Client: Which surface does my minibinder cover on its target, the ATP-cone domain of NrdR from Koribacter versatilis?

The target is YMVVKKDGRRERFDRQKVLNGLMRACEKRPVSIGKLEAIVNEAETFVIDSPERERRTSEIGQLIMEHLKKYDKVAYVRFASVYLDFKDVRE

The starting binder is MSSEEKEEKSEEILASFLKYANKVLDVIVDAIDGDITSEEIEEIIEKAKKILKEFLKVIRSSGGFSSKTKKILEDMFEIFFELLDKFQ

The predicted pose of the binder on its target:
């Protein structure tokens, strides 16, 4: 199952890459590693359950932000600022 | 203004906002952790509210952002003002 970049390139979904990004956003925040792993699981399921077993990077980032917003608003804003700085995900 | 000029200007506005937003977040985290404990916090919070309100006005009037990007920015502003209000 694949992640599709804005330029059309495809790469495999990388759980550790997603988890690392979440850990950076949650630095000094009271969010357990188990909650971060649950978000990674939801993101992976989101890609797998798609009609073509692929999702755009922007879609995955939006799902992650929706989950983070429920757990920690500071972590959400930190992740969102990185997300918006990445031109690939802006339409 | 051309499409390229609109996009370049919106990128400048966004870059400025993201840089300032991260500074405000650091202050908020420090204040929550008790690392900053003074009336200075109140002045910093009031300045942050004013500057963020100006960024919000500029972003809302800009034609260089997609509706998806504006939605994310609106959510960020809502959270910022909520967090800053905790110190009022």

Consultant: Binder helices 1 and 3 cover a helical patch including target Val77, Ala80 and Leu84, flanked by lysines and a tail carrying Arg90. All structures and binding effects here are computed estimates, untested by experiment.

Client: The first round swaps Thr69Asp and Phe80Trp. Thr69 grazes target Leu84 and Arg90; Phe80 rests on target Val77. Would the variant bind less well than the starting baseline?

Consultant: Yes, less well, by prediction. Asp69 gains a salt bridge to target Lys87, but Trp80 only brushes Val77, and binder Glu11 and Leu14 lose Arg90. The new bridge apparently cannot compensate.

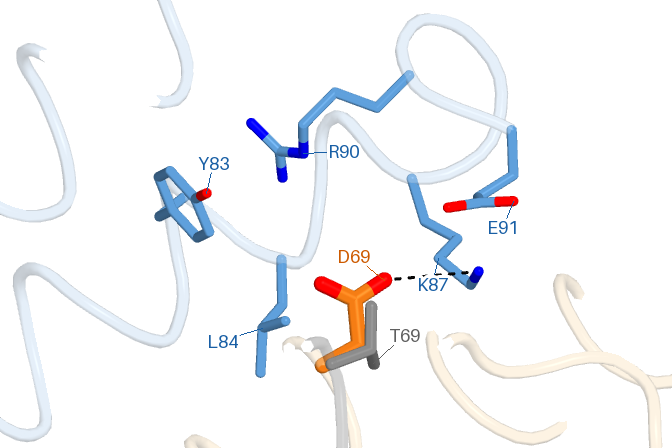
Thr69Asp near target Leu84, Lys87 and Arg90, with the old side chain gray, the new orange and target residues blue. These views use one predicted model apiece and draw its polar contacts as dashes; a bond that most other predictions lack is treated as absent in the text.

Client: Do Glu7Gln, Leu14Phe and Glu82Asn hurt or help? Glu7 has no regular partner, Leu14 touches target Arg90, and Glu82 pairs with target Lys73.

Consultant: They hurt predicted binding. Gln7 reaches Arg90 and Phe14 meets target Leu84 and Val89, while Asn82 loses Lys73. Added contacts need not mean a better fit.

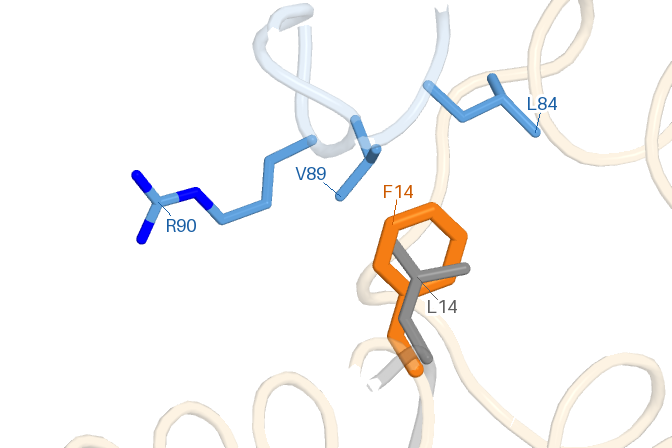
Leu14Phe beside target Leu84, Val89 and Arg90.

Client: Consider Glu7Arg, Leu14Ser and Leu73Tyr, where Leu73 lies against target Leu84. Do they favor binding or disfavor it?

Consultant: The model disfavors them. Tyr73 keeps Leu84, but little Ser14 loses contact, and Arg7 brings positive charge beside target Arg90, probably causing repulsion.

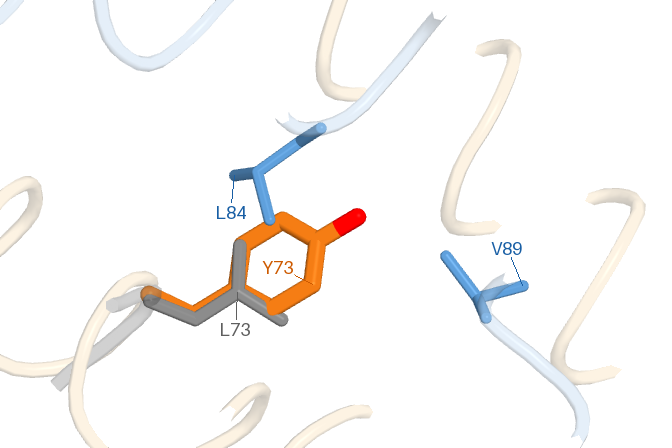
Leu73Tyr with target Leu84 and Val89.

Client: Leu25 covers target Val77 and Arg78, Glu82 bridges to target Lys73, and Leu83 touches target Val74. Does Leu25Ala with Glu82Asp and Leu83Phe lose affinity?

Consultant: Yes, predicted affinity drops. Ala25 scarcely reaches the target, and neither Asp82 nor Phe83 holds a contact. Thinner hydrophobic coverage is a plausible cause.

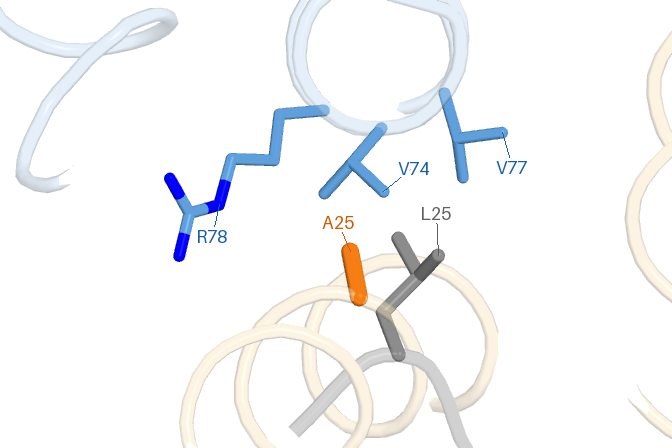
Leu25Ala facing target Val74, Val77 and Arg78.

Client: Are Glu11Ala and Ile79Gln likely to reinforce the interaction? Glu11 pairs with target Arg90; Ile79 nestles among target Lys73, Tyr76 and Val77.

Consultant: No, the model expects them to undermine it. Binder Glu7 takes over the Arg90 bridge, but Gln79 touches only target Lys69 and Tyr76. A polar amide may suit that greasy spot poorly.

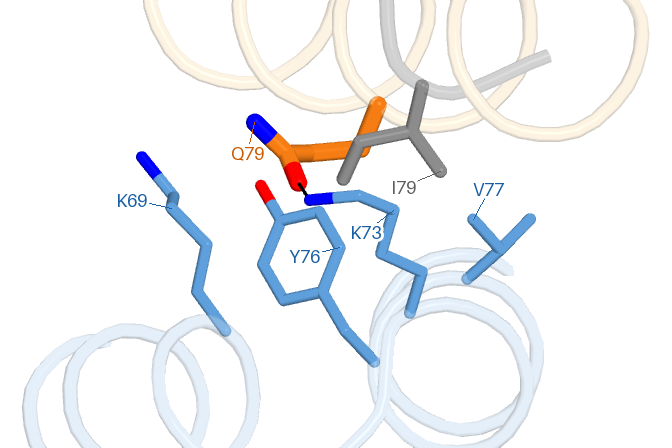
Ile79Gln among target Lys69, Lys73, Tyr76 and Val77.

Client: Would Glu11Asp, Leu14Gln and Met76Leu bind less well? Glu11 and Leu14 meet target Arg90, and Met76 spans target Val77, Ala80 and Ser81.

Consultant: Yes, far less well in the prediction, with no reliable placement on the target. Branched leucine might fit worse than flexible methionine, but any of the three could be responsible.

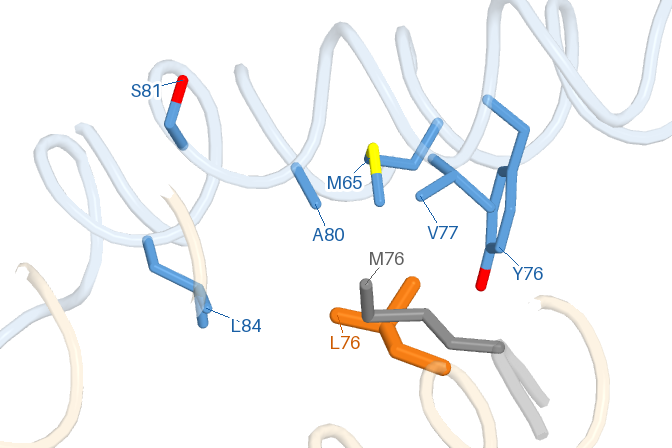
Met76Leu near target Val77, Ala80 and Ser81.

Client: Do Asp75Tyr and Phe87Leu hurt or help? Asp75 bridges to target Lys69 and touches target Tyr76; Phe87 has no lasting target contact.

Consultant: They help predicted binding, and both enter the baseline. Tyr75 lies against Lys69 and Tyr76, binder Leu14 gains target Leu84, and Leu87 stays uninvolved. A ring against lysine's hydrocarbon stem may outdo an exposed salt bridge, though the swaps aren't separated.

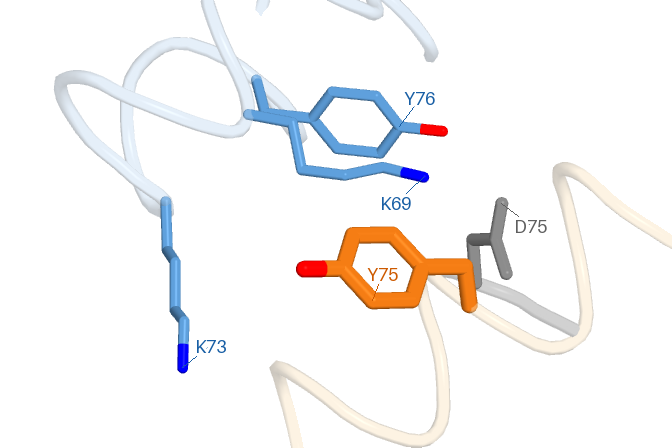
Asp75Tyr with target Lys69, Lys73 and Tyr76.

Client: Lys68 pairs with target Glu91, Tyr75 covers target Lys69 and Tyr76, and Ile79 meets target Lys73, Tyr76 and Val77. Do Lys68Glu, Tyr75Ser and Ile79Val favor binding?

Consultant: They disfavor it, computationally. Val79 keeps its partners, Glu68 hydrogen-bonds to target Gln62 and Tyr83, and Ser75 to Lys69 and Tyr76. Those bonds, competing with water, may not replace the ring's packing.

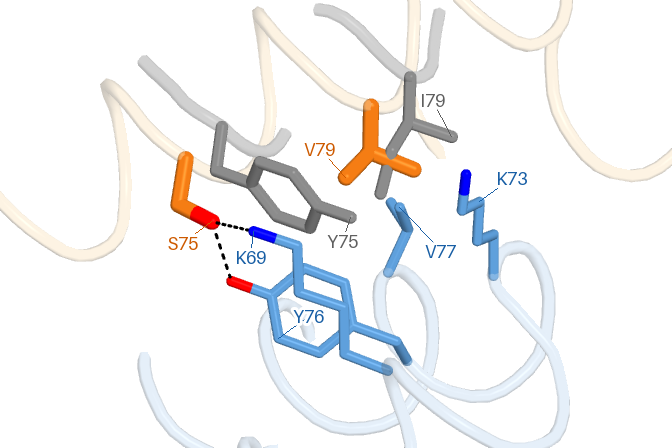
Ile79Val and Tyr75Ser beside target Lys69, Lys73, Tyr76 and Val77.

Client: Does Leu25Gln with Glu82Gln lose affinity? Leu25 now touches target Val74, Val77 and Arg78, and Glu82 still pairs with target Lys73.

Consultant: Yes, the predicted loss is large, and the docking becomes uncertain. Putting a polar group against two valines is plausibly costly.

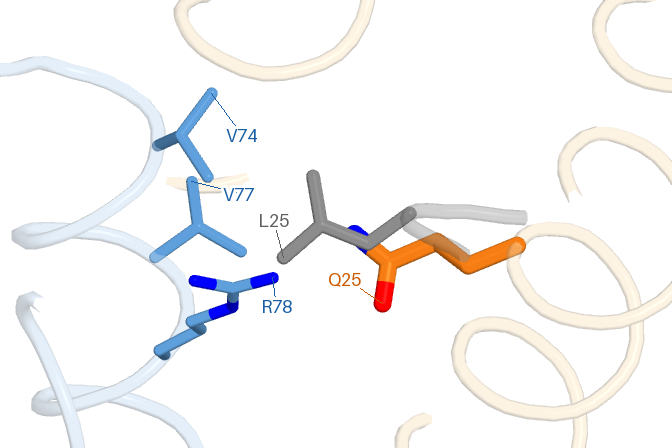
Leu25Gln, overlaid on the earlier pose, by target Val74, Val77 and Arg78.

Client: Is reinforcement likely from Lys68Leu and Ile79Val? Lys68 bridges to target Glu91, and Ile79 holds its three partners.

Consultant: No, predicted binding is left about as is, so the baseline stands. Leu68 touches target Gln62; Val79 keeps target Lys73 and Val77 but not Tyr76. The Glu91 bridge looks dispensable and valine tolerable, pointing to Ser75 or Glu68 in the earlier decline.

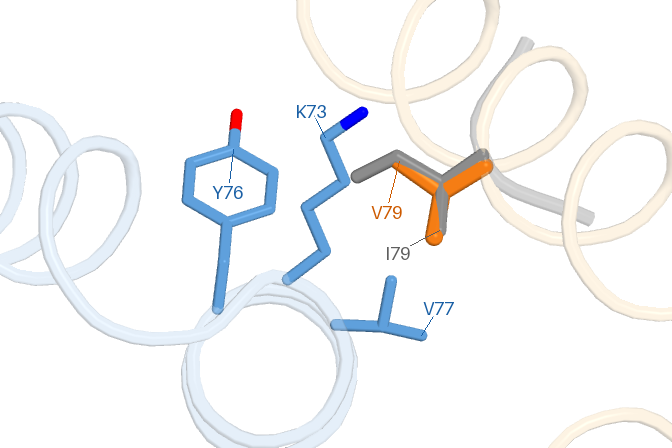
Ile79Val with target Lys73, Tyr76 and Val77.

Client: Would Leu14Met, Ile79Arg and Glu82Met bind less well? Leu14 touches target Leu84 and Arg90, while Ile79 and Glu82 both adjoin target Lys73.

Consultant: Yes, much less well as modeled, with no trustworthy arrangement. Arg79 would bring positive charge near Lys73 just as the neighboring acid disappears, which may be the trouble.

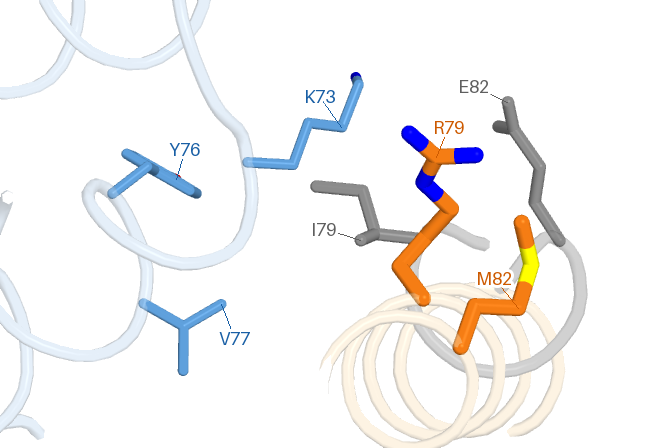
Ile79Arg and Glu82Met near target Lys73, Tyr76 and Val77.

Client: Do Leu73Thr and Glu82Asp hurt or help? The old residues meet target Leu84 and Lys73, respectively.

Consultant: They hurt badly in the prediction, leaving no dependable contacts to inspect. Threonine offers Leu84 less hydrophobic surface, and the shorter acid may fall short of Lys73.

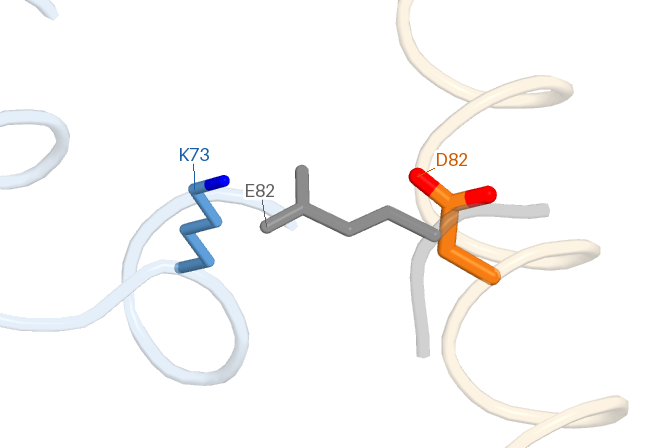
Glu82Asp beside target Lys73.

Client: Glu11 now bridges to target Lys87 and Arg90, Leu18 covers target Ser81, Leu84 and Asp85, and Glu82 pairs with target Lys73. Do Glu11Gln, Leu18Ile and Glu82Thr favor binding or disfavor it?

Consultant: Neither, the model suggests, so the baseline stays. Ile18 keeps all three partners, Gln11 touches target Val89, and Thr82 loses contact. These salt bridges seem replaceable, so earlier setbacks can't simply be blamed on losing Glu82.

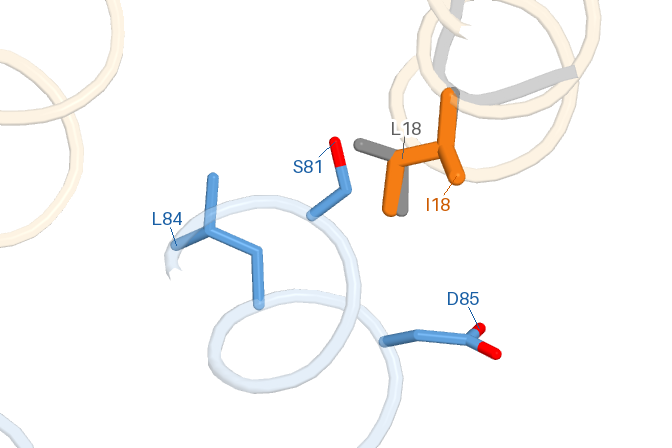
Leu18Ile against target Ser81, Leu84 and Asp85.

Client: Does the Ser3Glu, Glu7Val and Thr69Ile variant lose affinity? Ser3 and Glu7 lack regular partners, and Thr69 only skims target Leu84 and Glu91.

Consultant: No, it gains predicted affinity and becomes the baseline. Ile69 fits against target Leu84, Lys87 and Val89, Val7 meets target Arg90, and Glu3 remains free. Extra nonpolar contact along the tail probably contributes, though no swap is isolated.

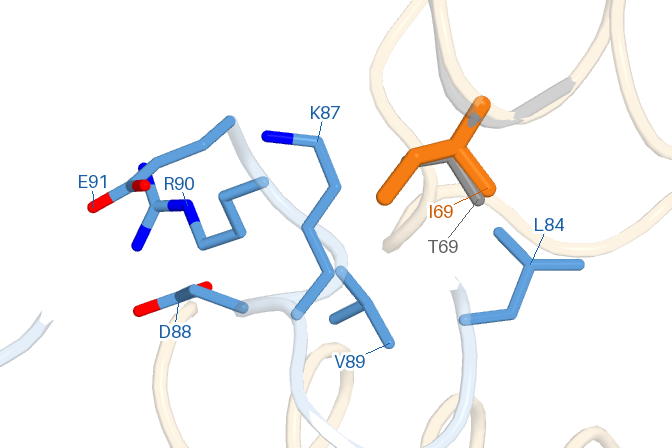
Thr69Ile near target Leu84, Lys87 and Val89.

Client: Are Glu11Trp and Leu73Ile likely to reinforce the interaction? Glu11 now rests on target Val89, and Leu73 on target Leu84.

Consultant: No, they are expected to undermine it severely. Trp11 meets target Arg90, binder Val7 loses it, and Ile73 hardly reaches Leu84. Binder Phe65 and Ser66 both lose Val89, including a backbone hydrogen bond. The bulky ring may dislodge the tail.

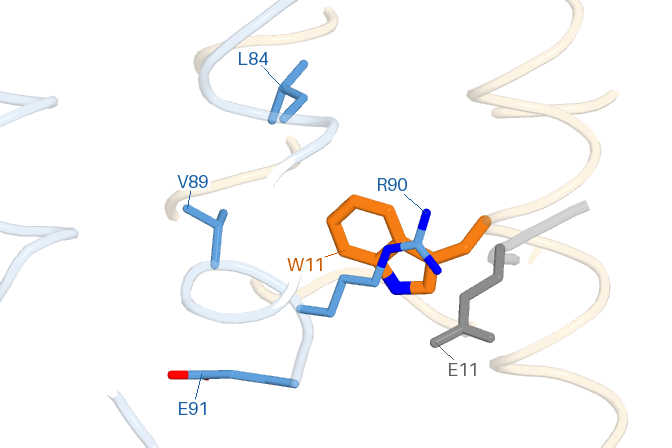
Glu11Trp with target Leu84, Val89, Arg90 and Glu91.

Client: Would Leu18Pro with Met76Phe bind less well? Leu18 covers target Ser81, Leu84 and Asp85, and Met76 sits over target Ala80.

Consultant: Yes, far less well by prediction, and no convincing complex emerges. Proline may distort helix 1, and phenylalanine may crowd Ala80.

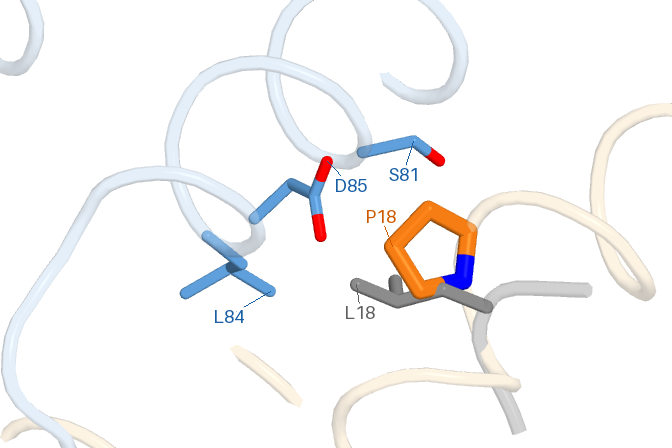
Leu18Pro, overlaid on the earlier pose, by target Ser81, Leu84 and Asp85.

Client: Do Leu14Thr and Leu18Ser hurt or help? Both leucines touch target Leu84, with Leu18 also on target Ser81 and Asp85.

Consultant: They greatly hurt predicted binding. Thr14 keeps Leu84 and adds target Val89, but Ser18 loses Leu84 and only grazes the others. Smaller polar residues probably leave this patch poorly covered.

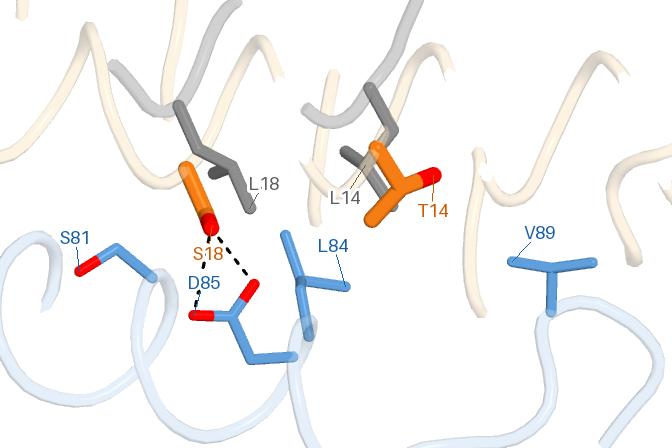
Leu18Ser and Leu14Thr facing target Ser81, Leu84, Asp85 and Val89.

Client: Which design comes out best overall?

Consultant: The one carrying Ser3Glu, Glu7Val, Thr69Ile, Asp75Tyr and Phe87Leu, predicted to bind far better than the start, with a confidently modeled interface.

Its sequence is MSEEEKVEKSEEILASFLKYANKVLDVIVDAIDGDITSEEIEEIIEKAKKILKEFLKVIRSSGGFSSKIKKILEYMFEIFFELLDKLQ

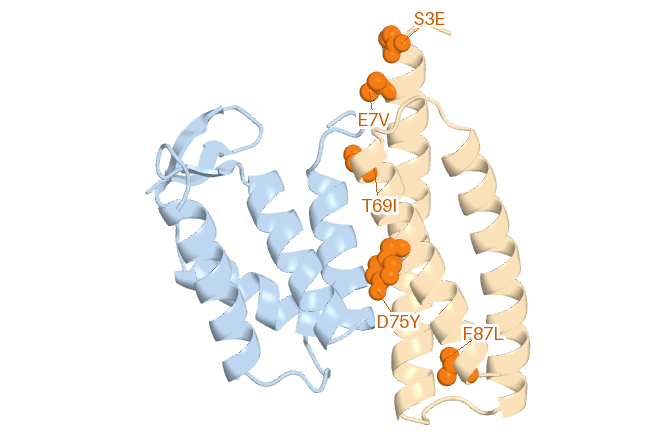
The final complex, target pale blue and binder pale orange, with changed side chains as orange spheres.

Client: So what does this target want?

Consultant: The predictions favor broad hydrophobic coverage, though grouped swaps make individual preferences tentative. Around target Leu84, that means binder Leu14, Ile69, Ile72 and Leu73, with leucine or isoleucine at 18. Target Val77 suits binder Leu25, Phe80 and isoleucine or valine at 79, while small target Ala80 accommodates binder Met76.

At the edges, they favor binder Tyr75 against target Lys69 and Tyr76, binder Val7 against target Arg90, and binder Phe65 and Ser66 holding target Val89. Salt bridges from binder positions 11, 68 and 82 appear negotiable.

They argue against small or polar replacements at binder 14, 18 and 25, polar ones at 79, threonine or isoleucine at 73, bulky rings at 11 or 76, proline within helix 1, and positive charge facing target Lys73 or Arg90.